# Shaping an antibody interface against lipoprotein spr

Target, lipoprotein spr from Bacteroidales: MFGLVYRIYRKAYRTQVSRSSEQLKAQSRKVSKSNLQEGDLVFFSNHRSSKRVGHVGIYLKDRKFIHASTGRGVIISSLDEPYYRKHWICGGRVR

Starting antibody Fv, numbered sequentially along each chain: VH: QVQLQQSGAELVRPGTSVKVSCKASGYTFTYSVIQWIKQRPGQGLEWIGVILPYNGVTDYNANFKGKATLTADKSSSIVYMQLSSLTSDDSAVYFCARIALTSDELLYYWGQGTTLTVSS VL: DVVMTQTPLSLPVSLGDQASISCSSSQSVPDSNGNYYVHWYLQKPGQSPKLLIYKVSNRYSGVPDRFSGSGSGTYFTLKISRVEAEDLGVYFCSQEDEENTTFGGGTKLEIK

Structure prediction before any mutation:
Amino acid sequence: MFGLVYRIYRKAYRTQVSRSSEQLKAQSRKVSKSNLQEGDLVFFSNHRSSKRVGHVGIYLKDRKFIHASTGRGVIISSLDEPYYRKHWICGGRVR
Amino acid sequence: QVQLQQSGAELVRPGTSVKVSCKASGYTFTYSVIQWIKQRPGQGLEWIGVILPYNGVTDYNANFKGKATLTADKSSSIVYMQLSSLTSDDSAVYFCARIALTSDELLYYWGQGTTLTVSS
Amino acid sequence: DVVMTQTPLSLPVSLGDQASISCSSSQSVPDSNGNYYVHWYLQKPGQSPKLLIYKVSNRYSGVPDRFSGSGSGTYFTLKISRVEAEDLGVYFCSQEDEENTTFGGGTKLEIK
Repeated sequence: MFGLVYRIYRKAYRTQVSRSSEQLKAQSRKVSKSNLQEGDLVFFSNHRSSKRVGHVGIYLKDRKFIHASTGRGVIISSLDEPYYRKHWICGGRVR
Repeated sequence: QVQLQQSGAELVRPGTSVKVSCKASGYTFTYSVIQWIKQRPGQGLEWIGVILPYNGVTDYNANFKGKATLTADKSSSIVYMQLSSLTSDDSAVYFCARIALTSDELLYYWGQGTTLTVSS
Repeated sequence: DVVMTQTPLSLPVSLGDQASISCSSSQSVPDSNGNYYVHWYLQKPGQSPKLLIYKVSNRYSGVPDRFSGSGSGTYFTLKISRVEAEDLGVYFCSQEDEENTTFGGGTKLEIK
């Protein structure tokens, strides 16, 4: 990833995710996993089969997203990792 | 084909403000990262700042905070850079450049440049 | 700010020569994975700059393989194995850190 792109998306994550994850989801238009575009929000639960949002990220490309992980800071992860596949709720697009 | 079309040359007086535009065509504007770069004659390049038009988030070189303001108009696919309190040091060519991540490709395009002359 | 010092300022060559341009940074700025965001650009007369090499050694799409980049720490090099007329112009290096992007002062590649 080009350093400038990583830097601006990291800043976007920090400024947008200061709000409650449920508030972000409620304010977003739902987007399916197959229709995700760069800048869309991705929402995950903390518990399997829960629909309550526990975690949010910003989608980049190629099924990858940027987010704050517990203990590792801001990192890039894949939607295909077992944890994120199991905890997936929906995507969201801010108007 | 992706293109960035910048507004034309500007001749302005010190102490005024100017607004330079960068219009994107041929690509989804909302999902690109637009940066601005200054080039004075016979001198190198200076990074001004960057905007993510999707949500208006910006980041600036500290040397241009208070000098440059970046905004985006998603409906017209235009990014603007406003330069305030102009002095002769602001006389330069200003480039916008798009960085986009599509699929597995890095796309990096520059506008043609906008010449600003600040004349007393 | 990280200062990029580019040498030489002017590099006269004959067509077919190898050319080498250097940039040094005032401090080492790798990311957490050890990657350096050091890039190289060519600006031909009357044109905007064009990306050649990104992240030290990766050629941008469409850039001929006679261009190569290398380096780490505070010292980075762009090499052209066989200079062609289309390679003439001003070369810039840049770096990205956590705060901004800074550019070297440029190297003019010109015919002897």

Nothing here was measured; all structures and binding effects are computational predictions.

## CDR-H1 and the CDR3 loops

The first design put isoleucine in place of heavy-chain Val33, whose contacts were unknown because the starting antibody could not be placed reliably. Predicted interaction with the target was essentially unaffected, so the start remained the incumbent, the best design so far. Ile33 rested against target Leu4, Val5 and Ile8 without evident benefit.

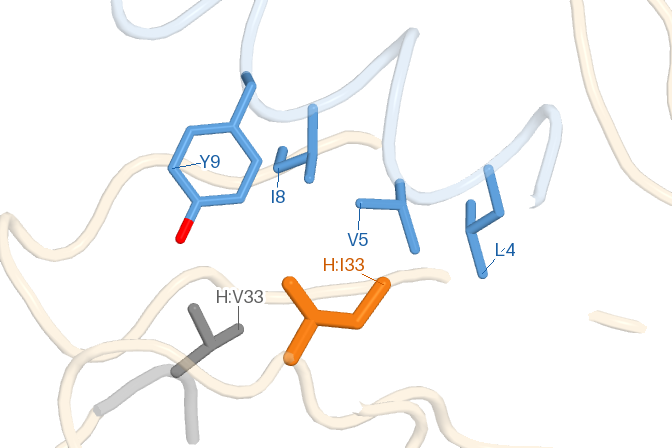
Heavy-chain isoleucine (orange) replacing Val33 (gray), with target Leu4, Val5 and Ile8 (blue). Dashes in these pictures mark polar contacts in a single prediction; only those that persist from model to model count as bonds in the text.

Next came glycine in place of heavy-chain Ser103 and tyrosine in place of Asp104. Against the incumbent, this design roughly tied on predicted affinity. Its placement stayed uncertain.

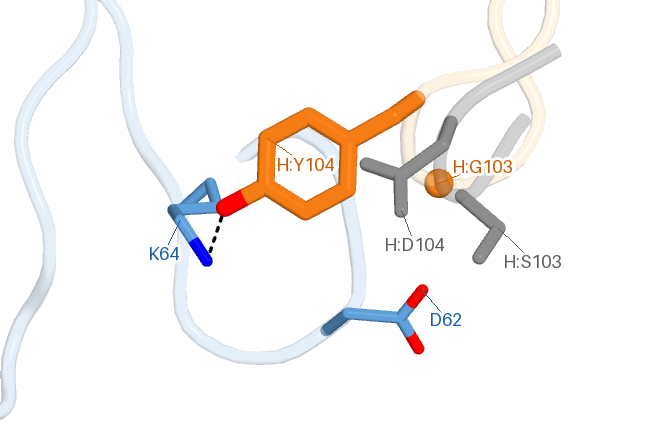
Heavy-chain Gly103 and Tyr104 mutations, with target Asp62 and Lys64.

Two light-chain acids traded places: glutamate for Asp97, aspartate for Glu98. The variant was expected to bind about as well as the incumbent, again without a dependable pose.

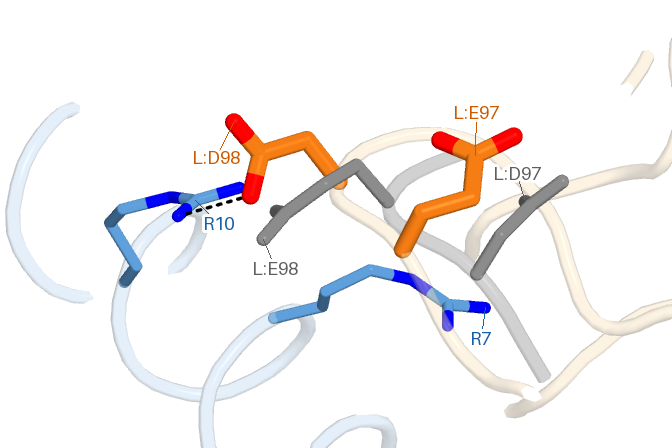
Light-chain Glu97 and Asp98 mutations, with target Arg7 and Arg10.

Glycine then went in place of heavy-chain Tyr31. Predicted binding surpassed the incumbent's, and the mutation was kept. A pose emerged, though Gly31 only grazed target Tyr9 and Glu38, which did not explain the gain.

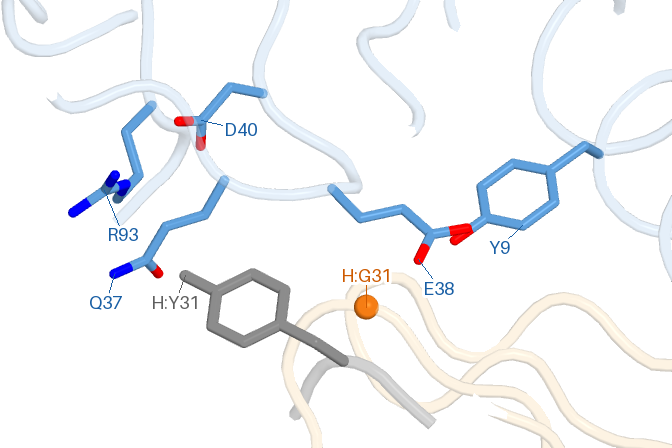
Heavy-chain glycine replacing Tyr31, with target Tyr9 and Glu38.

## Around CDR-H2

Tyrosine went in place of heavy-chain Val50, which lay against target Leu4 and Ile8. The modelled complex was far weaker. It lost its reliable pose, perhaps because the ring was too bulky for that spot on the helix.

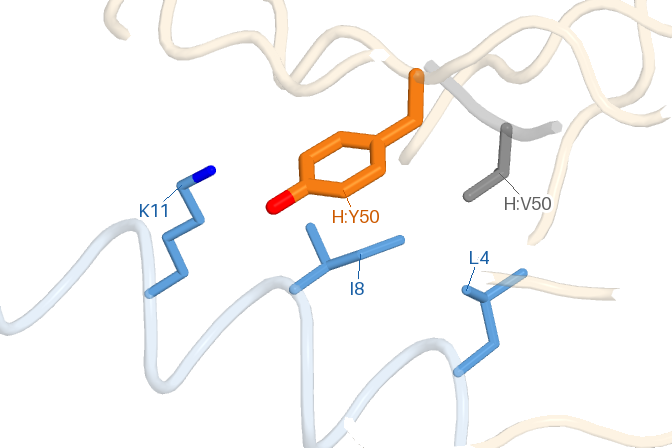
Heavy-chain tyrosine replacing Val50, with target Leu4 and Ile8.

Another design combined heavy-chain leucine for Tyr54, serine for Asp59 and phenylalanine for Ile99 with light-chain phenylalanine for Tyr37. On the target, Tyr54 had hydrogen-bonded to Gln16, Asp59 had formed a salt bridge with Arg7, and the other two had touched Phe2 and its neighbours. This antibody was predicted to bind more weakly. No trustworthy pose remained to show why.

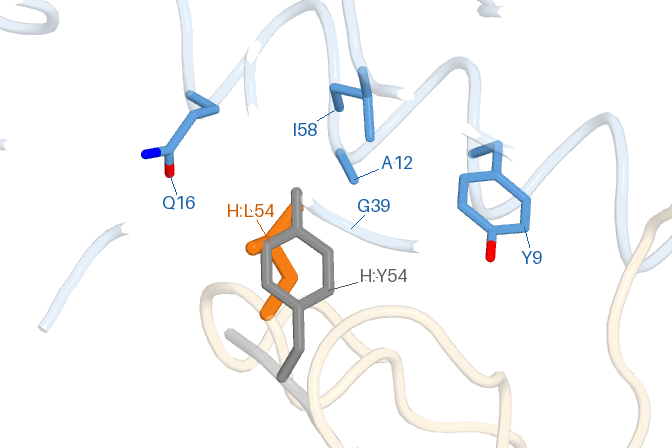
Heavy-chain leucine replacing Tyr54, with target Gln16 and Gly39.

Tyrosine returned in place of heavy-chain Gly31, alongside phenylalanines for heavy-chain Leu52 and Tyr54 and aspartate for light-chain Glu98. Leu52 had touched target Tyr9, and Glu98 had paired with target Arg10. The predicted interaction was favoured, making this the incumbent.

Tyr31 now met target Lys64 and Ile76, Phe52 covered target Ile8, Tyr9, Ala12 and Ile66, and Phe54 reached target Glu38, Ile58 and Leu60. Asp98's backbone hydrogen-bonded to target Arg7. Covering hydrophobic surface with rings plausibly helped, though no mutation could be credited alone.

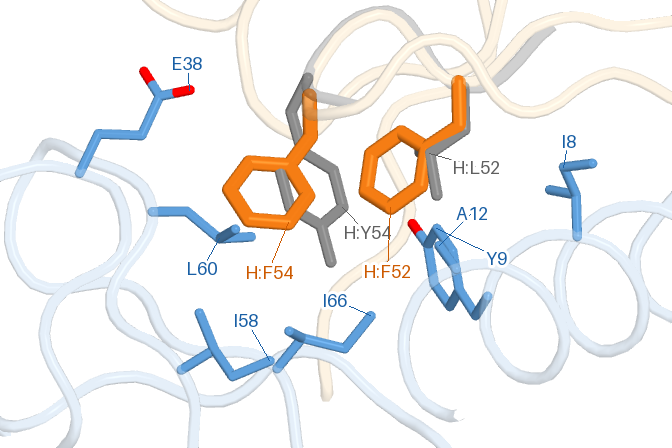
Heavy-chain Phe52 and Phe54 mutations, with target Ile8, Leu60 and Ile66.

## CDR-L3 and the heavy-chain loops

Arginine went in place of heavy-chain Ser103, and valine in place of light-chain Glu96. Ser103 had hydrogen-bonded to target Ile76 and Glu81, and Glu96 to the backbone of target Gly3 and Leu4. The design lost heavily on predicted affinity. Neither newcomer held a lasting contact, and valine's side chain cannot accept hydrogen bonds, so the missing polar links probably mattered.

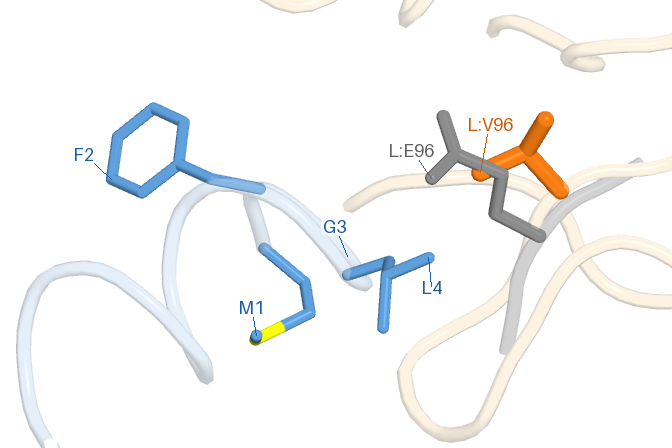
Light-chain valine replacing Glu96, with target Gly3 and Leu4.

Methionine replaced heavy-chain Gln35, which brushed target Leu4, while asparagine replaced heavy-chain Phe54, beside target Leu60. The variant was expected to bind far less tightly. Its placement became uncertain, possibly through losing the ring's hydrophobic contacts.

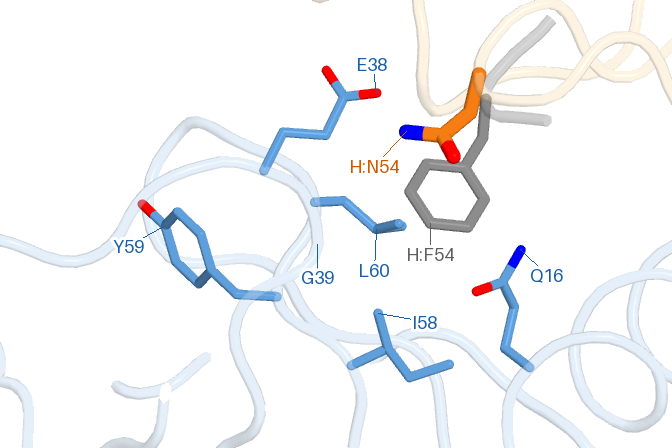
Heavy-chain asparagine replacing Phe54, with target Glu38, Ile58 and Leu60.

Glutamate returned in place of light-chain Asp98, a partner of target Arg7. Computed binding resembled the incumbent's, so aspartate stayed. The hydrogen bond persisted, presumably because it used the antibody's backbone, which either acid supplies.

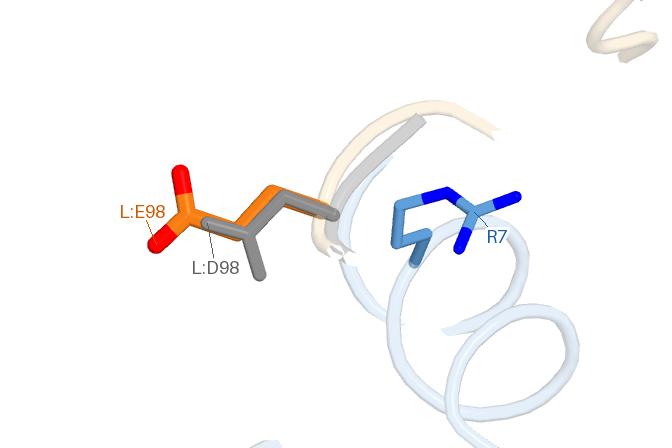
Light-chain glutamate replacing Asp98, with target Arg7.

The heavy chain next took phenylalanine for Tyr31, isoleucine for Asn55, glutamate for Asp59 and aspartate for Leu106. Their respective target partners had included Ile76, Ala12, Arg7 and Phe2. The modelled complex was much weaker. The salt bridge survived, but the pose shifted, Asn55's hydrogen bonds vanished, and heavy-chain Phe52 and Phe54 lost packing, all plausible costs.

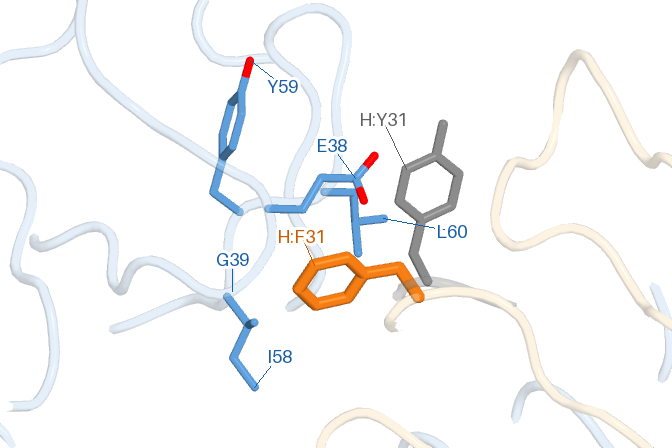
Heavy-chain phenylalanine replacing Tyr31, with target Glu38, Gly39 and Leu60.

Lysine went in place of heavy-chain Leu106, which leaned on target Phe2, and aspartate in place of light-chain Glu99, which skimmed target Arg7. This antibody was predicted to bind far more strongly and became the incumbent.

Lys106 made no persistent contact, and Asp99 still only skimmed Arg7, so the benefit was probably indirect. Heavy-chain Phe54 gained contact with target Lys61, Asn55 hydrogen-bonded to target Tyr13, and Leu101 bonded backbone to backbone with target Ile76. Some packing against target Ile8 and Tyr9 was lost.

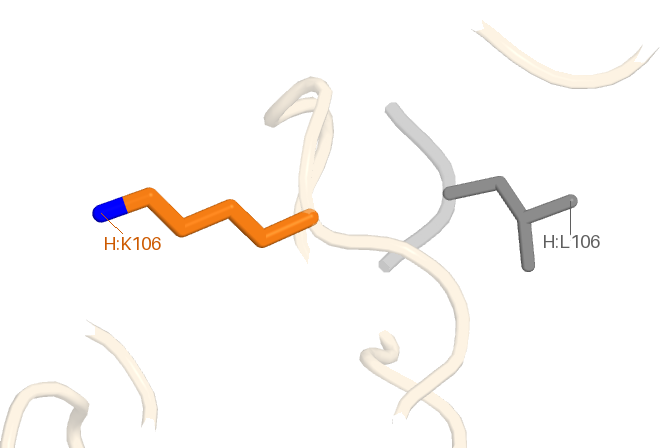
Heavy-chain lysine replacing Leu106, with no target residue near enough to draw.

## CDR-H1 and the target's strands

Glutamine went in place of heavy-chain Tyr31, which lay against target Lys64 and Ile76. The predicted interaction was strongly disfavoured. Gln31 touched target Leu60, Lys61 and Lys64 but not Ile76, and heavy-chain Phe54 lost Lys61. In this pose, a broad ring apparently suited the strands better than a flexible amide.

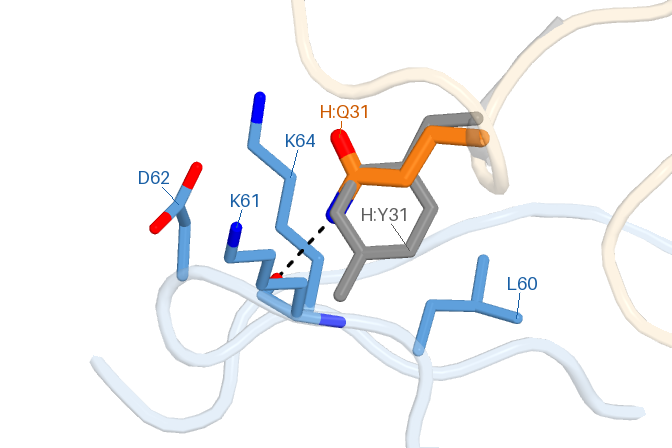
Heavy-chain glutamine replacing Tyr31, with target Leu60, Lys61 and Lys64.

Aspartate then replaced heavy-chain Tyr31, and asparagine replaced heavy-chain Thr102, which grazed target Ile76. The design lost by a wide margin on predicted affinity. It had no reliable pose; a short, charged side chain was probably a poor substitute for the ring.

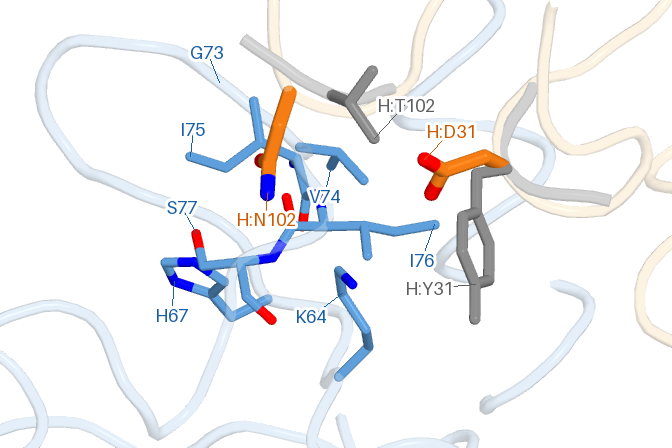
Heavy-chain Asp31 and Asn102 mutations, with target Lys64 and Ile76.

Isoleucine for heavy-chain Tyr31 came with arginine for heavy-chain Leu107, serine for light-chain Asp99 and glutamate for light-chain Asn100. Leu107 had touched target Met1, and Asn100's backbone had bonded to target Arg7. The variant was expected to bind far less tightly. In a shifted pose, Ile31 met target Leu60, Arg107 found no steady partner, and hydrogen bonds to target Tyr13 and Ile76 disappeared. Any of these changes could have contributed.

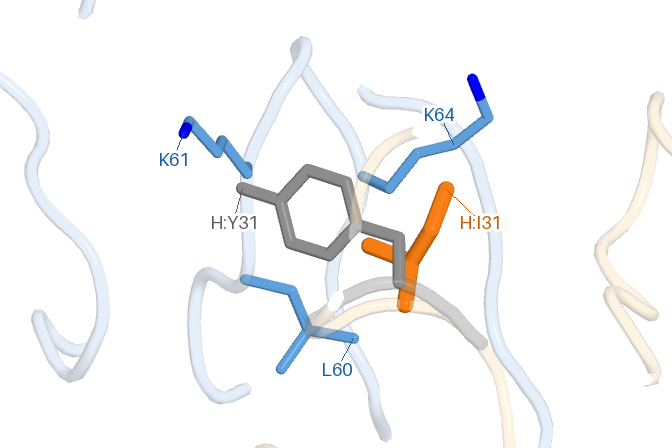
Heavy-chain isoleucine replacing Tyr31, with target Leu60, Lys61 and Lys64.

## The target's helix and N-terminus

Tyrosine went in place of heavy-chain Asn55 and glycine in place of Asp59, the partners of target Tyr13 and Arg7. Predicted binding trailed far behind the incumbent's. Tyr55 settled against target Ala12, Gln16 and Ile58 as the antibody moved, and heavy-chain Tyr31 left target Lys64 and Ile76. Added bulk and the missing salt bridge were both possible causes.

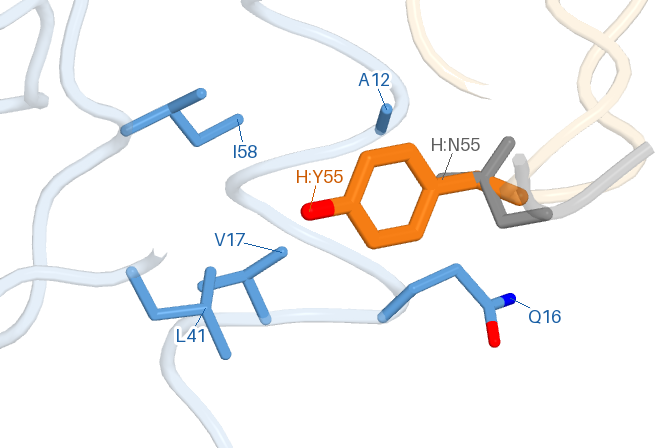
Heavy-chain tyrosine replacing Asn55, with target Ala12, Gln16 and Ile58.

Heavy-chain threonine for Phe54, valine for Ile99 and tyrosine for Leu107 accompanied histidine for light-chain Tyr37. Phe54 had touched target Glu38, Leu60 and Lys61, while the others surrounded the target's N-terminus. The modelled complex was far weaker. His37 hydrogen-bonded to the backbone of target Met1 and Gly3, but Thr54 lost target Lys61, Val99 lost target Leu4, and Tyr107 disengaged. Lost packing seemingly outweighed the new bonds.

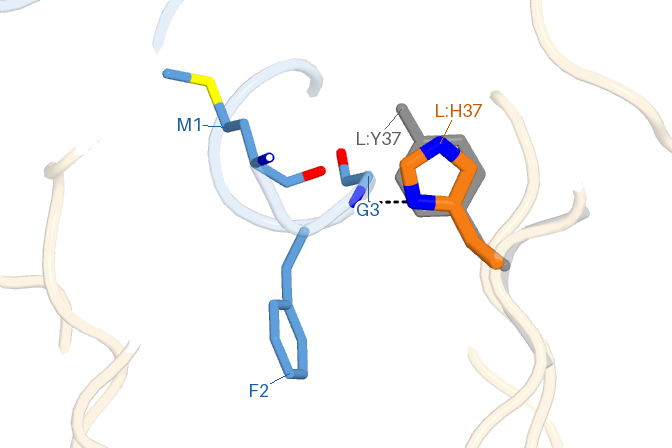
Light-chain histidine replacing Tyr37, with target Met1, Phe2 and Gly3.

Glutamate went in place of heavy-chain Ile99, which contacted target Phe2, Leu4 and Val5, and methionine in place of heavy-chain Tyr108, another Phe2 partner. This antibody was predicted to bind more weakly. Glu99 retained only Val5, and Met108 had no stable contact, suggesting that this greasy patch preferred the original nonpolar and aromatic pair.

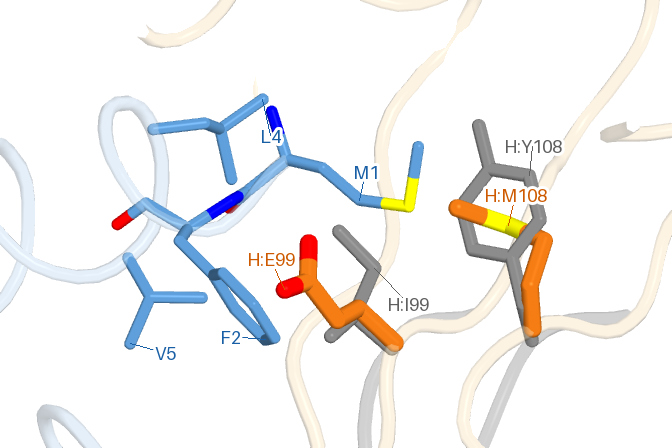
Heavy-chain Glu99 and Met108 mutations, with target Phe2, Leu4 and Val5.

## The whole interface

The best design carried heavy-chain Phe52, Phe54 and Lys106 with light-chain Asp98 and Asp99. It had a confidently modelled interface and far better predicted binding than the start.

Its sequence: VH: QVQLQQSGAELVRPGTSVKVSCKASGYTFTYSVIQWIKQRPGQGLEWIGVIFPFNGVTDYNANFKGKATLTADKSSSIVYMQLSSLTSDDSAVYFCARIALTSDEKLYYWGQGTTLTVSS VL: DVVMTQTPLSLPVSLGDQASISCSSSQSVPDSNGNYYVHWYLQKPGQSPKLLIYKVSNRYSGVPDRFSGSGSGTYFTLKISRVEAEDLGVYFCSQEDDDNTTFGGGTKLEIK

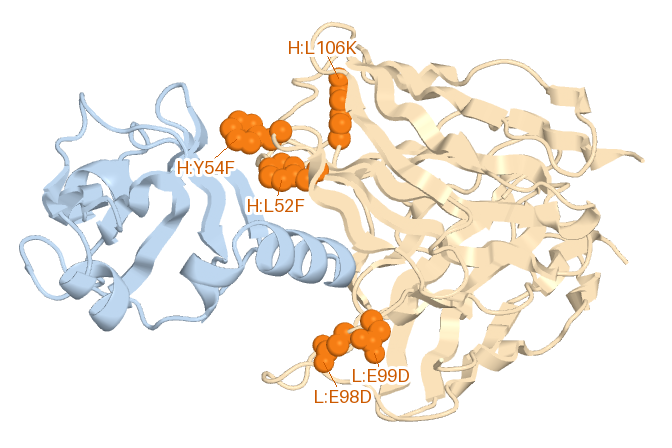
The final complex, with the target pale blue, the antibody pale orange and side chains that differ from the start as orange spheres.

The predictions favoured hydrophobic and aromatic cover over two target surfaces. Heavy-chain Val50, Ile99, Leu107 and Tyr108, with light-chain Tyr37, held the N-terminus and helix. Heavy-chain Tyr31, Phe52 and Phe54 laid rings against the strands, beside Leu101's backbone bond to target Ile76. Polar anchors completed the fit: heavy-chain Asp59 to target Arg7, heavy-chain Asn55 to target Tyr13, and light-chain Glu96 to the backbone at the helix's start.

Either acid served at light-chain position 98. The predictions argued against tyrosine at heavy-chain position 50 and glutamine at 31. Less certainly, because those mutations came in groups, they also discouraged removing the acidic anchors, shrinking heavy-chain Phe54, or putting a charge at heavy-chain position 99.